The target is a DUF4411 family protein from Desulfovibrio.

Target sequence: MTYILDANFFIEANRFHLPIEQHPAFWSWLANLAVNHTISIPHAVYEELMVGKDAISAWLAPLKADLVNDTAAVTQISRVMAEGYGAIDEVTLEKLRADPWVIAQALAQGRTVVTSEKPGRHTAPHNKKISSVCQCLHIPCQTITAFLWDVRTQLPV

Binder starting design: MSESEDEAILRETKELLAEFRESSKEDAKEFAKKGKEKDGEEQKRRRKAAVRLVKRFMRSHFEDESGSPEAKKEYKELYKELDEVV

The predicted pose of the binder on its target:
């Protein structure tokens, strides 16, 4: 099983679960998942995270070639916007940042989305949550905790 | 595998343009038959959002100095076609 991670995955993993400074073994293990292509991110997520110029961006920069994969995502972006988000204005579109590309990559590559956002109980895609749009498009979507449980046998001791 | 990442992105963009041109023709045909101008504008707005995202993606990917001259030439042509399709 392979996964697409949104930008909040890295931010919340570092901030609330496994800060890089205290858990270097976890982040080295996560890097190995990138090298073996178990996890991937869109180029747009990479760019969003690099703006932070922090521990996450430093960890991410050497992994760009292994982690960033937009294969076939362009073929899905029209469906994501039309069927997932619907009619949204330009201001709302800008606020989505990388989210449409996370969803497009998941559709194109058959990957499970991992996000800090809980699956929405609402089906209205205009609320801008990745989990809600994934539900609308029938894309598998999991929390960070569920992801870690699924891959727990590969976690460092 | 002979297709580079640049070539794949360009091919995928051509496929999207063909889809949008076909959708635009169908919307105009349905509007003329049904007189549902608001439905046609809604579909145009949705295509415009996708075009904006694709143009941003292509700029980010092709406007560095790493691409081949052939890929950059084709990128510029497709970029112009994306402007015209909406």
């Amino acid at each position: 099983m392979t996964y697409i991670l949104d930008a909040n995955f890295f931010i919340e993993a570092n901030r609330f679960h496994l800060p890089i400074e205290q858990h270097p073994a976890f982040w080295s293990w996560l890097a190995n998942l990138a090298v073996n292509h178990t996890i991937s991110i869109p180029h747009a997520v990479y760019e969003e995270l690099m703006v932070g110029k922090d521990a996450i961006s430093a960890w991410l920069a050497p992994l760009k070639a292994d982690l960033v994969n937009d294969t076939a995502a362009v073929t899905q972006i029209s469906r994501v916007m039309a069927e997932g988000y619907g009619a949204i204005d330009e201001v709302t579109l800008e606020k989505l940042r990388a989210d449409p590309w996370v969803i497009a990559q998941a559709l194109a590559q058959g990957r499970t989305v991992v996000t800090s956002e809980k699956p929405g109980r609402h089906t209205a895609p205009h609320n801008k949550k990745i989990s809600s749009v994934c539900q609308c498009l029938h894309i598998p979507c999991q929390t960070i905790t569920a992801f870690l449980w699924d891959v727990r046998t590969q976690l460092p001791v | 595998m002979s297709e580079s990442e640049d070539e794949a992105i360009l091919r995928e963009t051509k496929e999207l343009l063909a889809e949008f041109r076909e959708s635009s023709k169908e919307d105009a045909k349905e509007f003329a038959k049904k007189g549902k101008e608001k439905d046609g504008e809604e579909q145009k707005r949705r295509r415009k959002a996708a075009v904006r995202l694709v143009k941003r993606f292509m700029r980010s990917h092709f406007e560095d100095e790493s691409g081949s001259p052939e890929a950059k030439k084709e990128y510029k042509e497709l970029y112009k076609e994306l402007d015209e399709v909406v």

Nobody's bench measurements enter into what follows: every structure and every effect on binding is a computed prediction.

## L16E with A50L

In the working design, L16 on the binder's helix 1 lies loosely near the target's V74, I77 and S78, while A50 on helix 2 packs against I77, S78 and M81. Do L to E at position 16 and A to L at position 50, made together, help or harm binding?

They harm it, by prediction: the candidate ranks worse. E16 now rests on the target's T75 and hydrogen-bonds to S78, and L50 keeps I77 and S78 but loses M81. A likely reason is that E16 puts a charge where a greasy side chain had faced V74 and I77. The working design stays as it was.

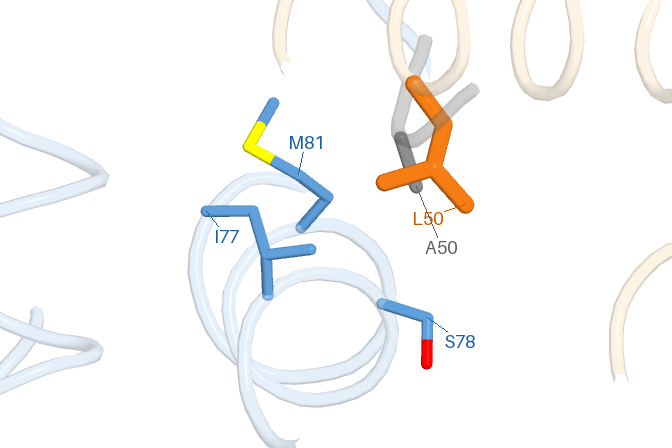
A to L at position 50, old side chain gray and new one orange, with the target's I77, S78 and M81 in blue. Here and below, any dashes link polar atoms that lie close in one sampled model; the text goes by what most predictions agree on, which may be fewer bonds.

## E42V with A50M

E42, on helix 2, only grazes the target's A87, and A50 still sits against I77, S78 and M81. If E to V at position 42 and A to M at position 50 were the only differences from the working design, would binding remain the same?

No, it is predicted to decrease sharply. The model finds no dependable placement for this candidate, so there are no new contacts to read. Methionine is much bulkier than alanine, and crowding at position 50 may be part of the trouble, though V42 could share the blame. Neither replacement is kept.

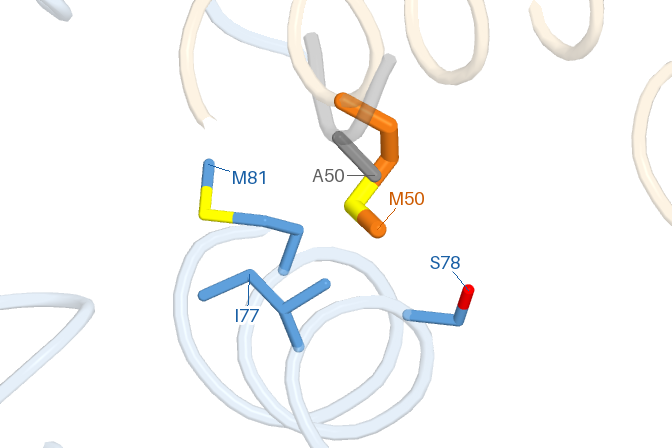
A to M at position 50, near the target's I77, S78 and M81.

## E12N with F57Q

E12, on helix 1, hydrogen-bonds to the backbone of the target's A72 and packs on A72, V74 and T75. F57, on helix 2, packs on D70, V74 and W101. With E to N at position 12 and F to Q at position 57, is the candidate better, worse or the same?

Better, according to the prediction. N12 hydrogen-bonds to the backbone of the target's T71 and still packs on T75; Q57 hydrogen-bonds to D70 and keeps W101. An uncharged polar side chain probably suits the charged D70 better than a greasy ring does, but the pair was tried together, so the credit is shared. Both replacements carry forward into the working design.

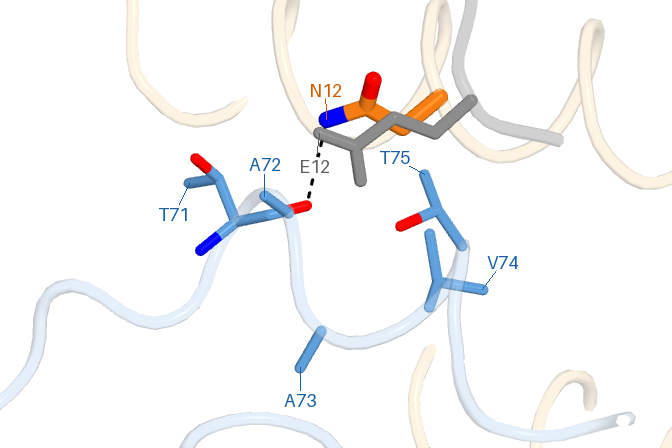
E to N at position 12, with the target's T71, A72, A73, V74 and T75.

## E5N with T13M

Both positions are on helix 1. E5 now packs on the target's T71, and T13 lies near V74 with little real contact. Does a candidate with E to N at position 5 and T to M at position 13 bind at least as well as the working design?

No, it is predicted to fall far short. The model cannot settle on a binding arrangement, so the contacts give no explanation. Asparagine is shorter than glutamate and uncharged, and methionine is larger and greasier than threonine; either change might matter. The working design is unchanged.

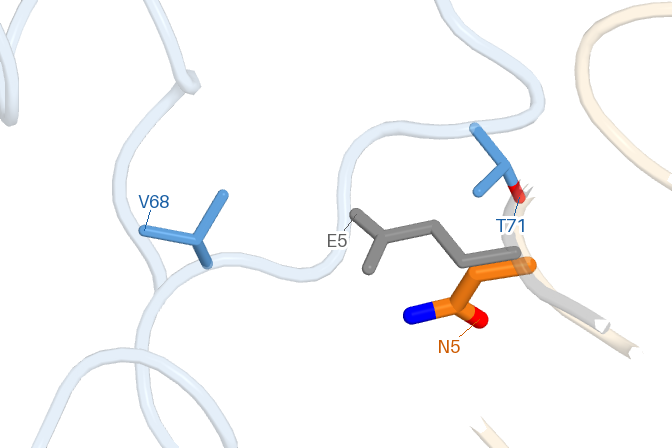
E to N at position 5, with the target's V68 and T71.

## A8R with L53P

A8, on helix 1, packs on the target's T71. L53, on helix 2, fills a greasy pocket formed by I77, M81, L93, P100 and W101. In which direction do A to R at position 8 and L to P at position 53 shift affinity?

Downward, and by a large predicted margin. R8 does gain a salt bridge with the target's D70 and a hydrogen bond to H43, but P53 reaches only I77 and M81, and the whole binder shifts. The likely reason is size: proline is too small to fill the space leucine occupied. Both replacements are dropped.

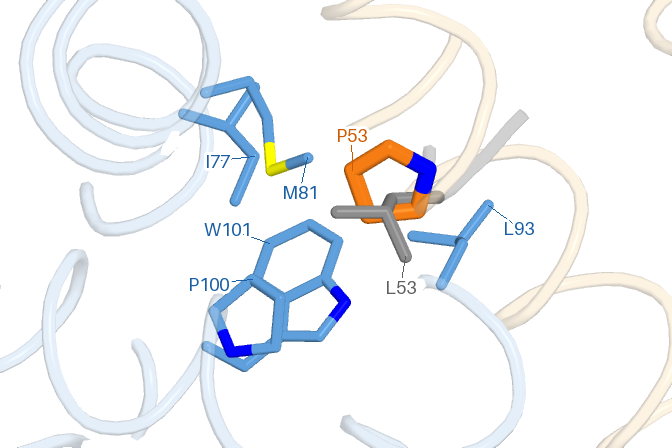
L to P at position 53, with the target's I77, M81, L93, P100 and W101.

## E5K with A8E

E5 and A8, neighbors on helix 1, both pack on the target's T71. Does putting E to K at position 5 and A to E at position 8 reduce binding?

No, it is predicted to increase it. K5 keeps T71 and hydrogen-bonds to the backbone of the target's A65 and V68, while E8 packs on T71 and hydrogen-bonds to it. Longer, polar side chains probably find partners here that alanine cannot, although the two effects are not separated. Both replacements join the working design.

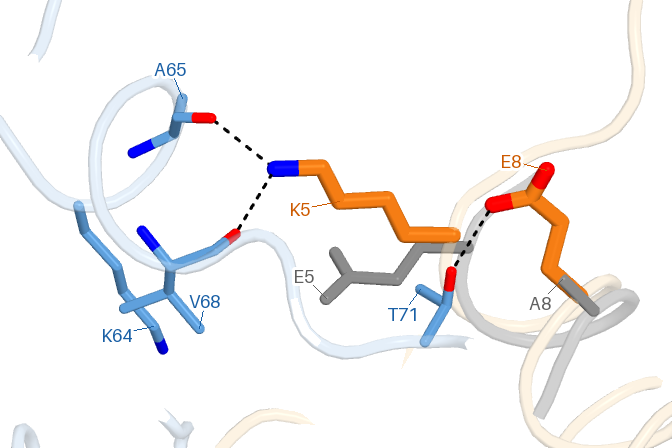
E to K at position 5 and A to E at position 8, with the target's K64, A65, V68 and T71.

## L16V with R46H

L16 remains a loose neighbor of the target's V74, I77 and S78. R46, on helix 2, hydrogen-bonds to the backbone of A82 and packs on A82 and G86. Do L to V at position 16 and R to H at position 46 help or harm?

They harm binding, the model predicts, and plainly so. V16 packs on the target's V74 and T75, and H46 keeps A82 while its hydrogen bond moves to the backbone of G86. Histidine is shorter than arginine and less reliably charged, which may be why it serves less well. The working design stands.

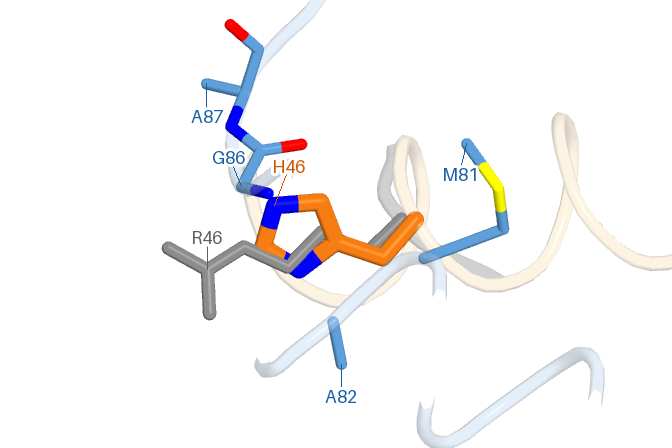
R to H at position 46, with the target's M81, A82, G86 and A87.

## E8M with F20N

On helix 1, E8 packs on and hydrogen-bonds to the target's T71, and F20 packs on S78. If E to M at position 8 and F to N at position 20 were the only differences, would binding hold steady?

No, a large decrease is predicted. Again the model offers no trustworthy placement, so no new contacts can be compared. Methionine cannot make a hydrogen bond like glutamate's to T71, and asparagine lacks phenylalanine's bulk; either loss could contribute. Neither replacement goes forward.

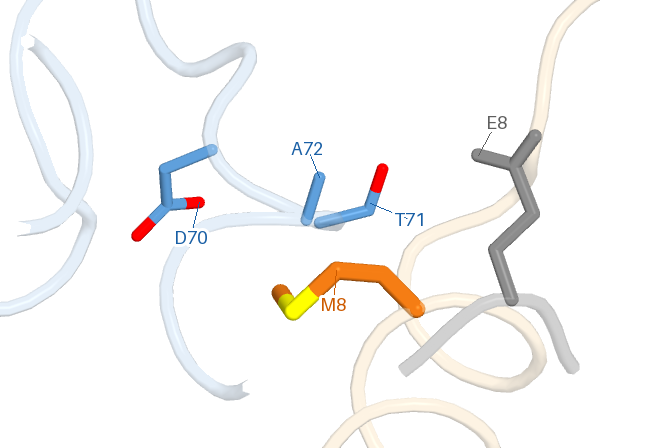
E to M at position 8, the variant laid onto the earlier design's pose, with the target's D70, T71 and A72.

## A50S with R56E

A50 now has only light contact with the target's I77, S78 and M81. R56, also on helix 2, forms a salt bridge with E94. Is a candidate with A to S at position 50 and R to E at position 56 better, worse or the same?

About the same, by prediction. S50 packs on the target's S78, while E56 has no lasting contact, as expected when a negative charge replaces the positive partner of E94. Serine is nearly as small as alanine, so it probably fits without crowding. With no gain to show, the candidate is set aside.

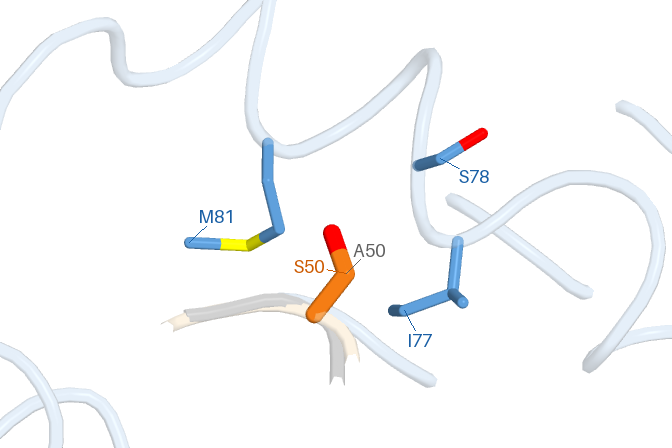
A to S at position 50, with the target's I77, S78 and M81.

## E30L with A49N

E30, on helix 1, touches nothing on the target. A49, on helix 2, comes only lightly near M81 and L93. Does a candidate with E to L at position 30 and A to N at position 49 at least match the working design?

Yes, and it is predicted to surpass it by a wide margin. L30 still touches nothing, while N49 hydrogen-bonds to the backbone of the target's I88 and packs on L93. A polar side chain where alanine had none to offer is the likelier reason, but L30's share cannot be ruled out. Both replacements enter the working design.

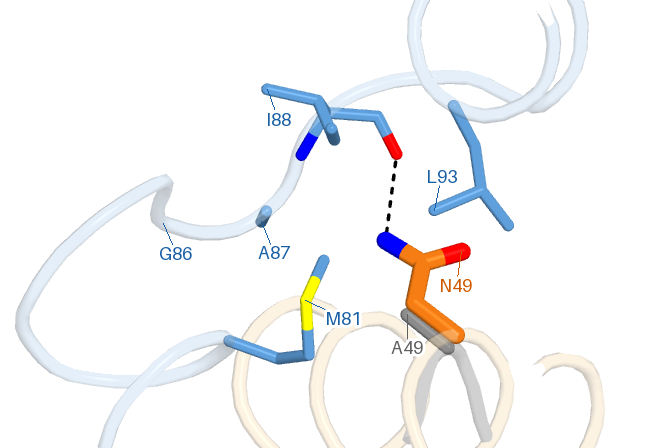
A to N at position 49, with the target's M81, G86, A87, I88 and L93.

## S4A with R21Q

S4 lies in the loop before helix 1 and R21 on helix 1 itself; neither touches the target. Which way do S to A at position 4 and R to Q at position 21 push affinity?

Downward, with a large predicted drop. A4 and Q21 make no contact either, yet the binder shifts: E8 loses the target's T71, N12 loses V74 and T75, and L16, E19 and F20 move onto V74. The direct contacts do not explain why such remote replacements should do this. The working design is retained.

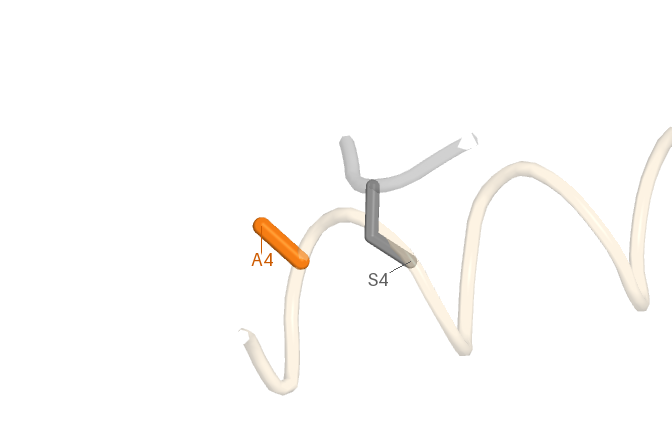
S to A at position 4, the old binder laid onto the new pose, with no target residue close enough to be drawn.

## R45P with H61N

Both positions are on helix 2. R45 packs on the target's A87, and H61 packs on H43. Do R to P at position 45 and H to N at position 61 reduce binding?

Yes, the prediction is a large reduction. N61 hydrogen-bonds to the target's H43, but P45 touches nothing, and helix 1 slides away from T71 and T75 toward V74. Proline has neither arginine's length nor its charge, a probable handicap at position 45. Neither replacement is adopted.

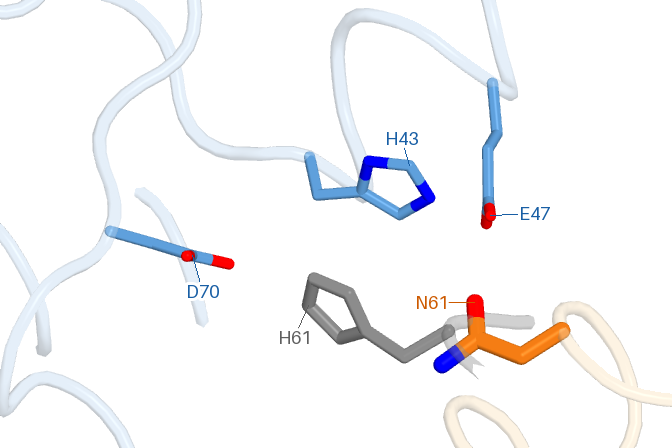
H to N at position 61, with the target's H43, E47 and D70.

## N49D with R56G

N49 hydrogen-bonds to the backbone of the target's I88 and packs on L93, and R56 holds its salt bridge with E94. Do N to D at position 49 and R to G at position 56 help or harm?

They harm binding severely, in the model's estimate. D49 keeps L93 but loses the hydrogen bond to I88, and G56 touches nothing. Aspartate is close to asparagine in size but negatively charged, so charge is the likely problem there; the lost salt bridge may add to it. The working design remains.

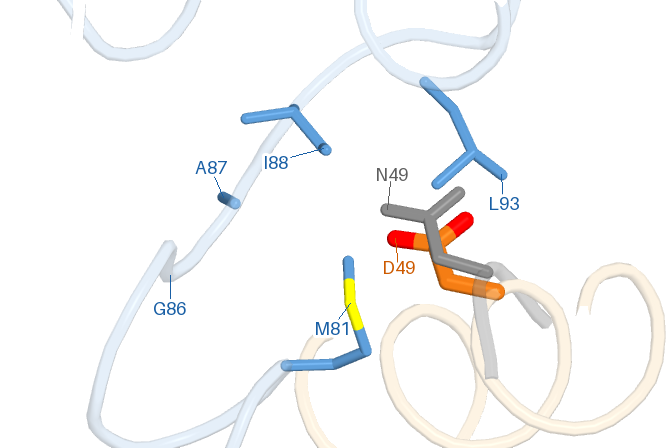
N to D at position 49, with the target's M81, G86, A87, I88 and L93.

## E8N with R46L

E8, on helix 1, packs on the target's T71; R46, on helix 2, packs on A82, G86 and A87. With E to N at position 8 and R to L at position 46, would binding remain the same?

No, it is predicted to fall a long way. L46 touches the same target residues as R46 did, but N8 loses T71, and N12 lets go of V74 and T75. Asparagine's shorter reach is one plausible reason; the loss of arginine's charge is another. Both replacements are discarded.

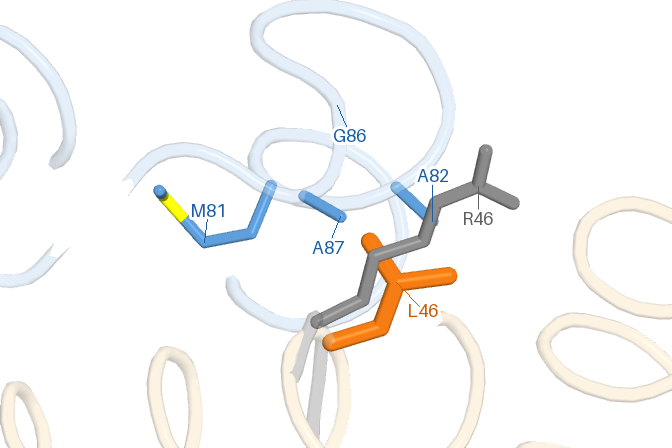
R to L at position 46, with the target's M81, A82, G86 and A87.

## N12R with L53K

N12, on helix 1, packs on the target's V74 and T75. L53, on helix 2, sits among I77, M81, L93, P100 and W101. Is a candidate with N to R at position 12 and L to K at position 53 better, worse or the same?

Much worse, by prediction, with no reliable placement from which to read contacts. A charged lysine is a poor match for so greasy a pocket, which probably matters, though R12 may contribute. The working design is kept.

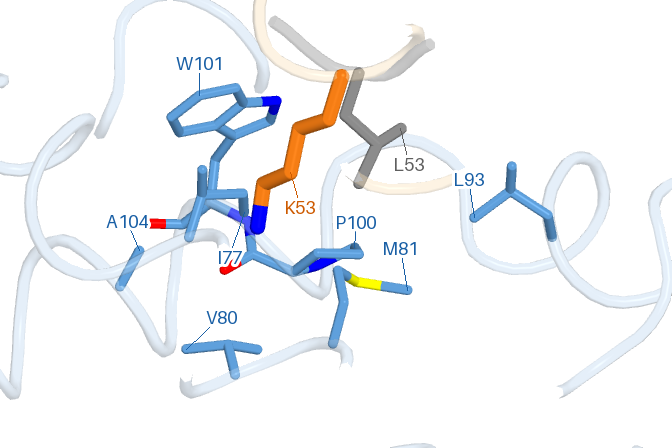
L to K at position 53, the variant laid onto the earlier design's pose, with the target's I77, V80, M81, L93, P100, W101 and A104.

## R46Y with Q57Y

R46 packs on the target's A82, G86 and A87. Q57, also on helix 2, packs on H43 and W101 and hydrogen-bonds to D70. Does a candidate with R to Y at position 46 and Q to Y at position 57 clear the bar set by the working design?

No, it is expected to fall short, plainly rather than drastically. Y46 keeps all its neighbors, and Y57 keeps the bond to the target's D70 and gains V74 but gives up H43. The contacts do not settle the matter; the loss of arginine's positive charge is one possible reason. Neither tyrosine is retained.

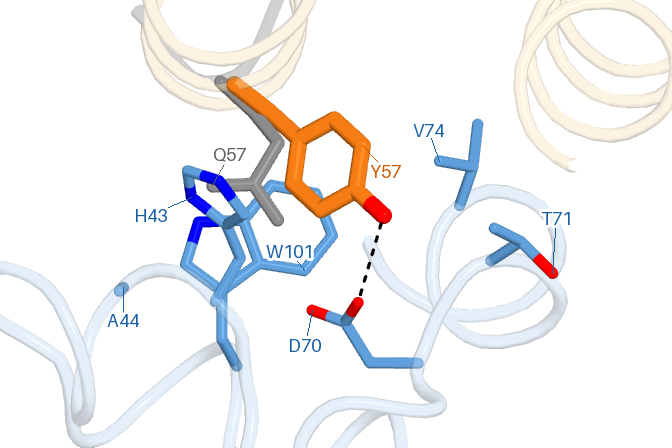
Q to Y at position 57, with the target's H43, A44, D70, T71, V74 and W101.

## F20S with Q57L

F20, on helix 1, packs on the target's S78, and Q57 has the same contacts with H43, W101 and D70 as before. In which direction do F to S at position 20 and Q to L at position 57 move affinity?

Downward, the prediction says, by a clear margin. S20 touches nothing, and L57 keeps only the target's W101. Leucine cannot hydrogen-bond to D70 through its side chain, and serine is too small to replace the phenylalanine; both probably count. The working design holds its place.

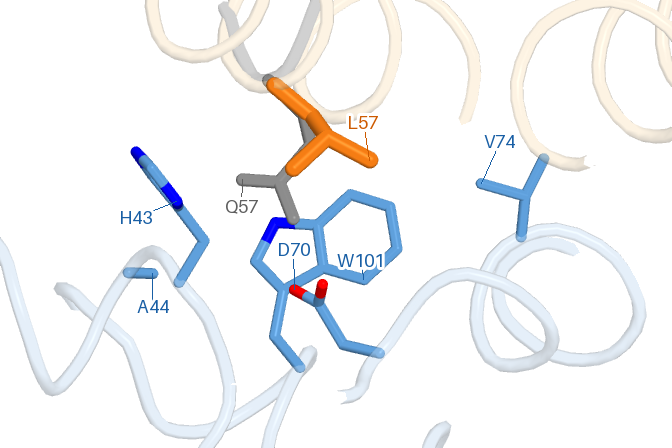
Q to L at position 57, with the target's H43, A44, D70, V74 and W101.

## A50G with S60T

Both positions are on helix 2. A50 packs on the target's M81, and S60 hydrogen-bonds to H43. Does the pair A to G at position 50 and S to T at position 60 reduce binding?

Yes, a plain reduction is predicted. G50 scarcely meets the target's M81, and T60 loses the hydrogen bond, lingering only near H43 and E47. Glycine has no side chain to pack with, a likely part of the cause. These replacements are not carried forward.

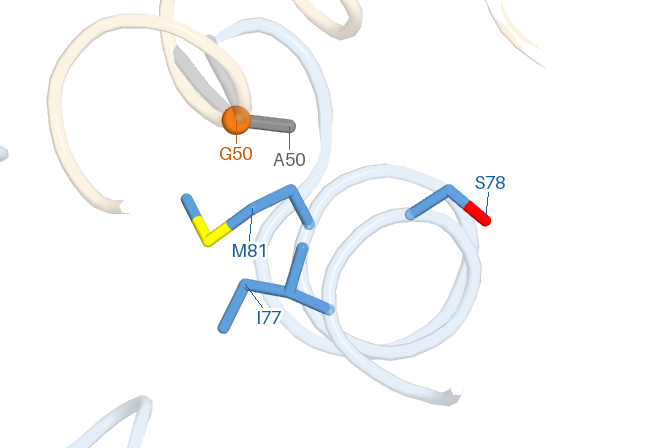
A to G at position 50, with the target's I77, S78 and M81.

## The design that leads, and what this target wants

The best design overall is the candidate that brought in L30 and N49, on top of K5, E8, N12 and Q57. It is predicted to bind far better than the starting design.

Final binder sequence: MSESKDEEILRNTKELLAEFRESSKEDAKLFAKKGKEKDGEEQKRRRKNAVRLVKRQMRSHFEDESGSPEAKKEYKELYKELDEVV

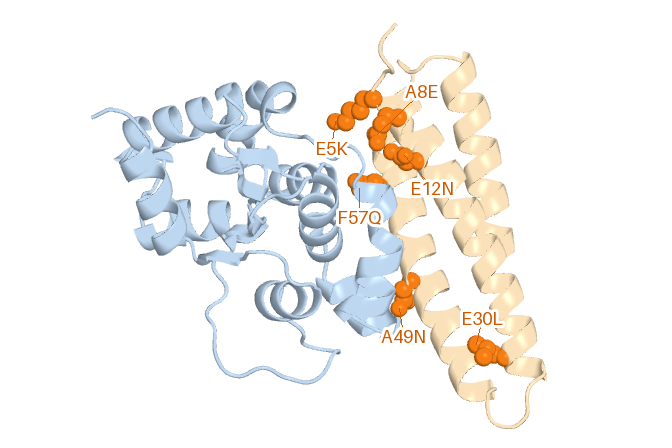
The whole final complex, target pale blue and binder pale orange, with the side chains that differ from the start as orange spheres.

The predictions favor a binder whose helix 2 carries a large greasy side chain at position 53, among the target's I77, M81, L93, P100 and W101. Beside it, position 50 seems to want something small: alanine and serine rank alike, while leucine, methionine and glycine all appear in weaker candidates. Position 49 favors a neutral polar side chain that can reach the backbone of I88, and position 57 favors glutamine, near D70, H43 and W101, over phenylalanine, tyrosine or leucine. Arginine looks best at 46, and serine at 60 offers H43 a hydrogen bond.

On helix 1, the predictions favor lysine at 5, glutamate at 8 and asparagine at 12 around T71 to T75, with leucine at 16 and phenylalanine at 20 facing V74 to S78.

What to avoid is a charge or a small residue at 53, a negative charge at 49, and proline within helix 2. Replacements came in pairs, so these lessons are leanings rather than proofs. The value of the salt bridge from R56 to E94 stays unclear, as does L30's contribution. Positions 4 and 21 add a caution: a residue that never touches the target may still matter.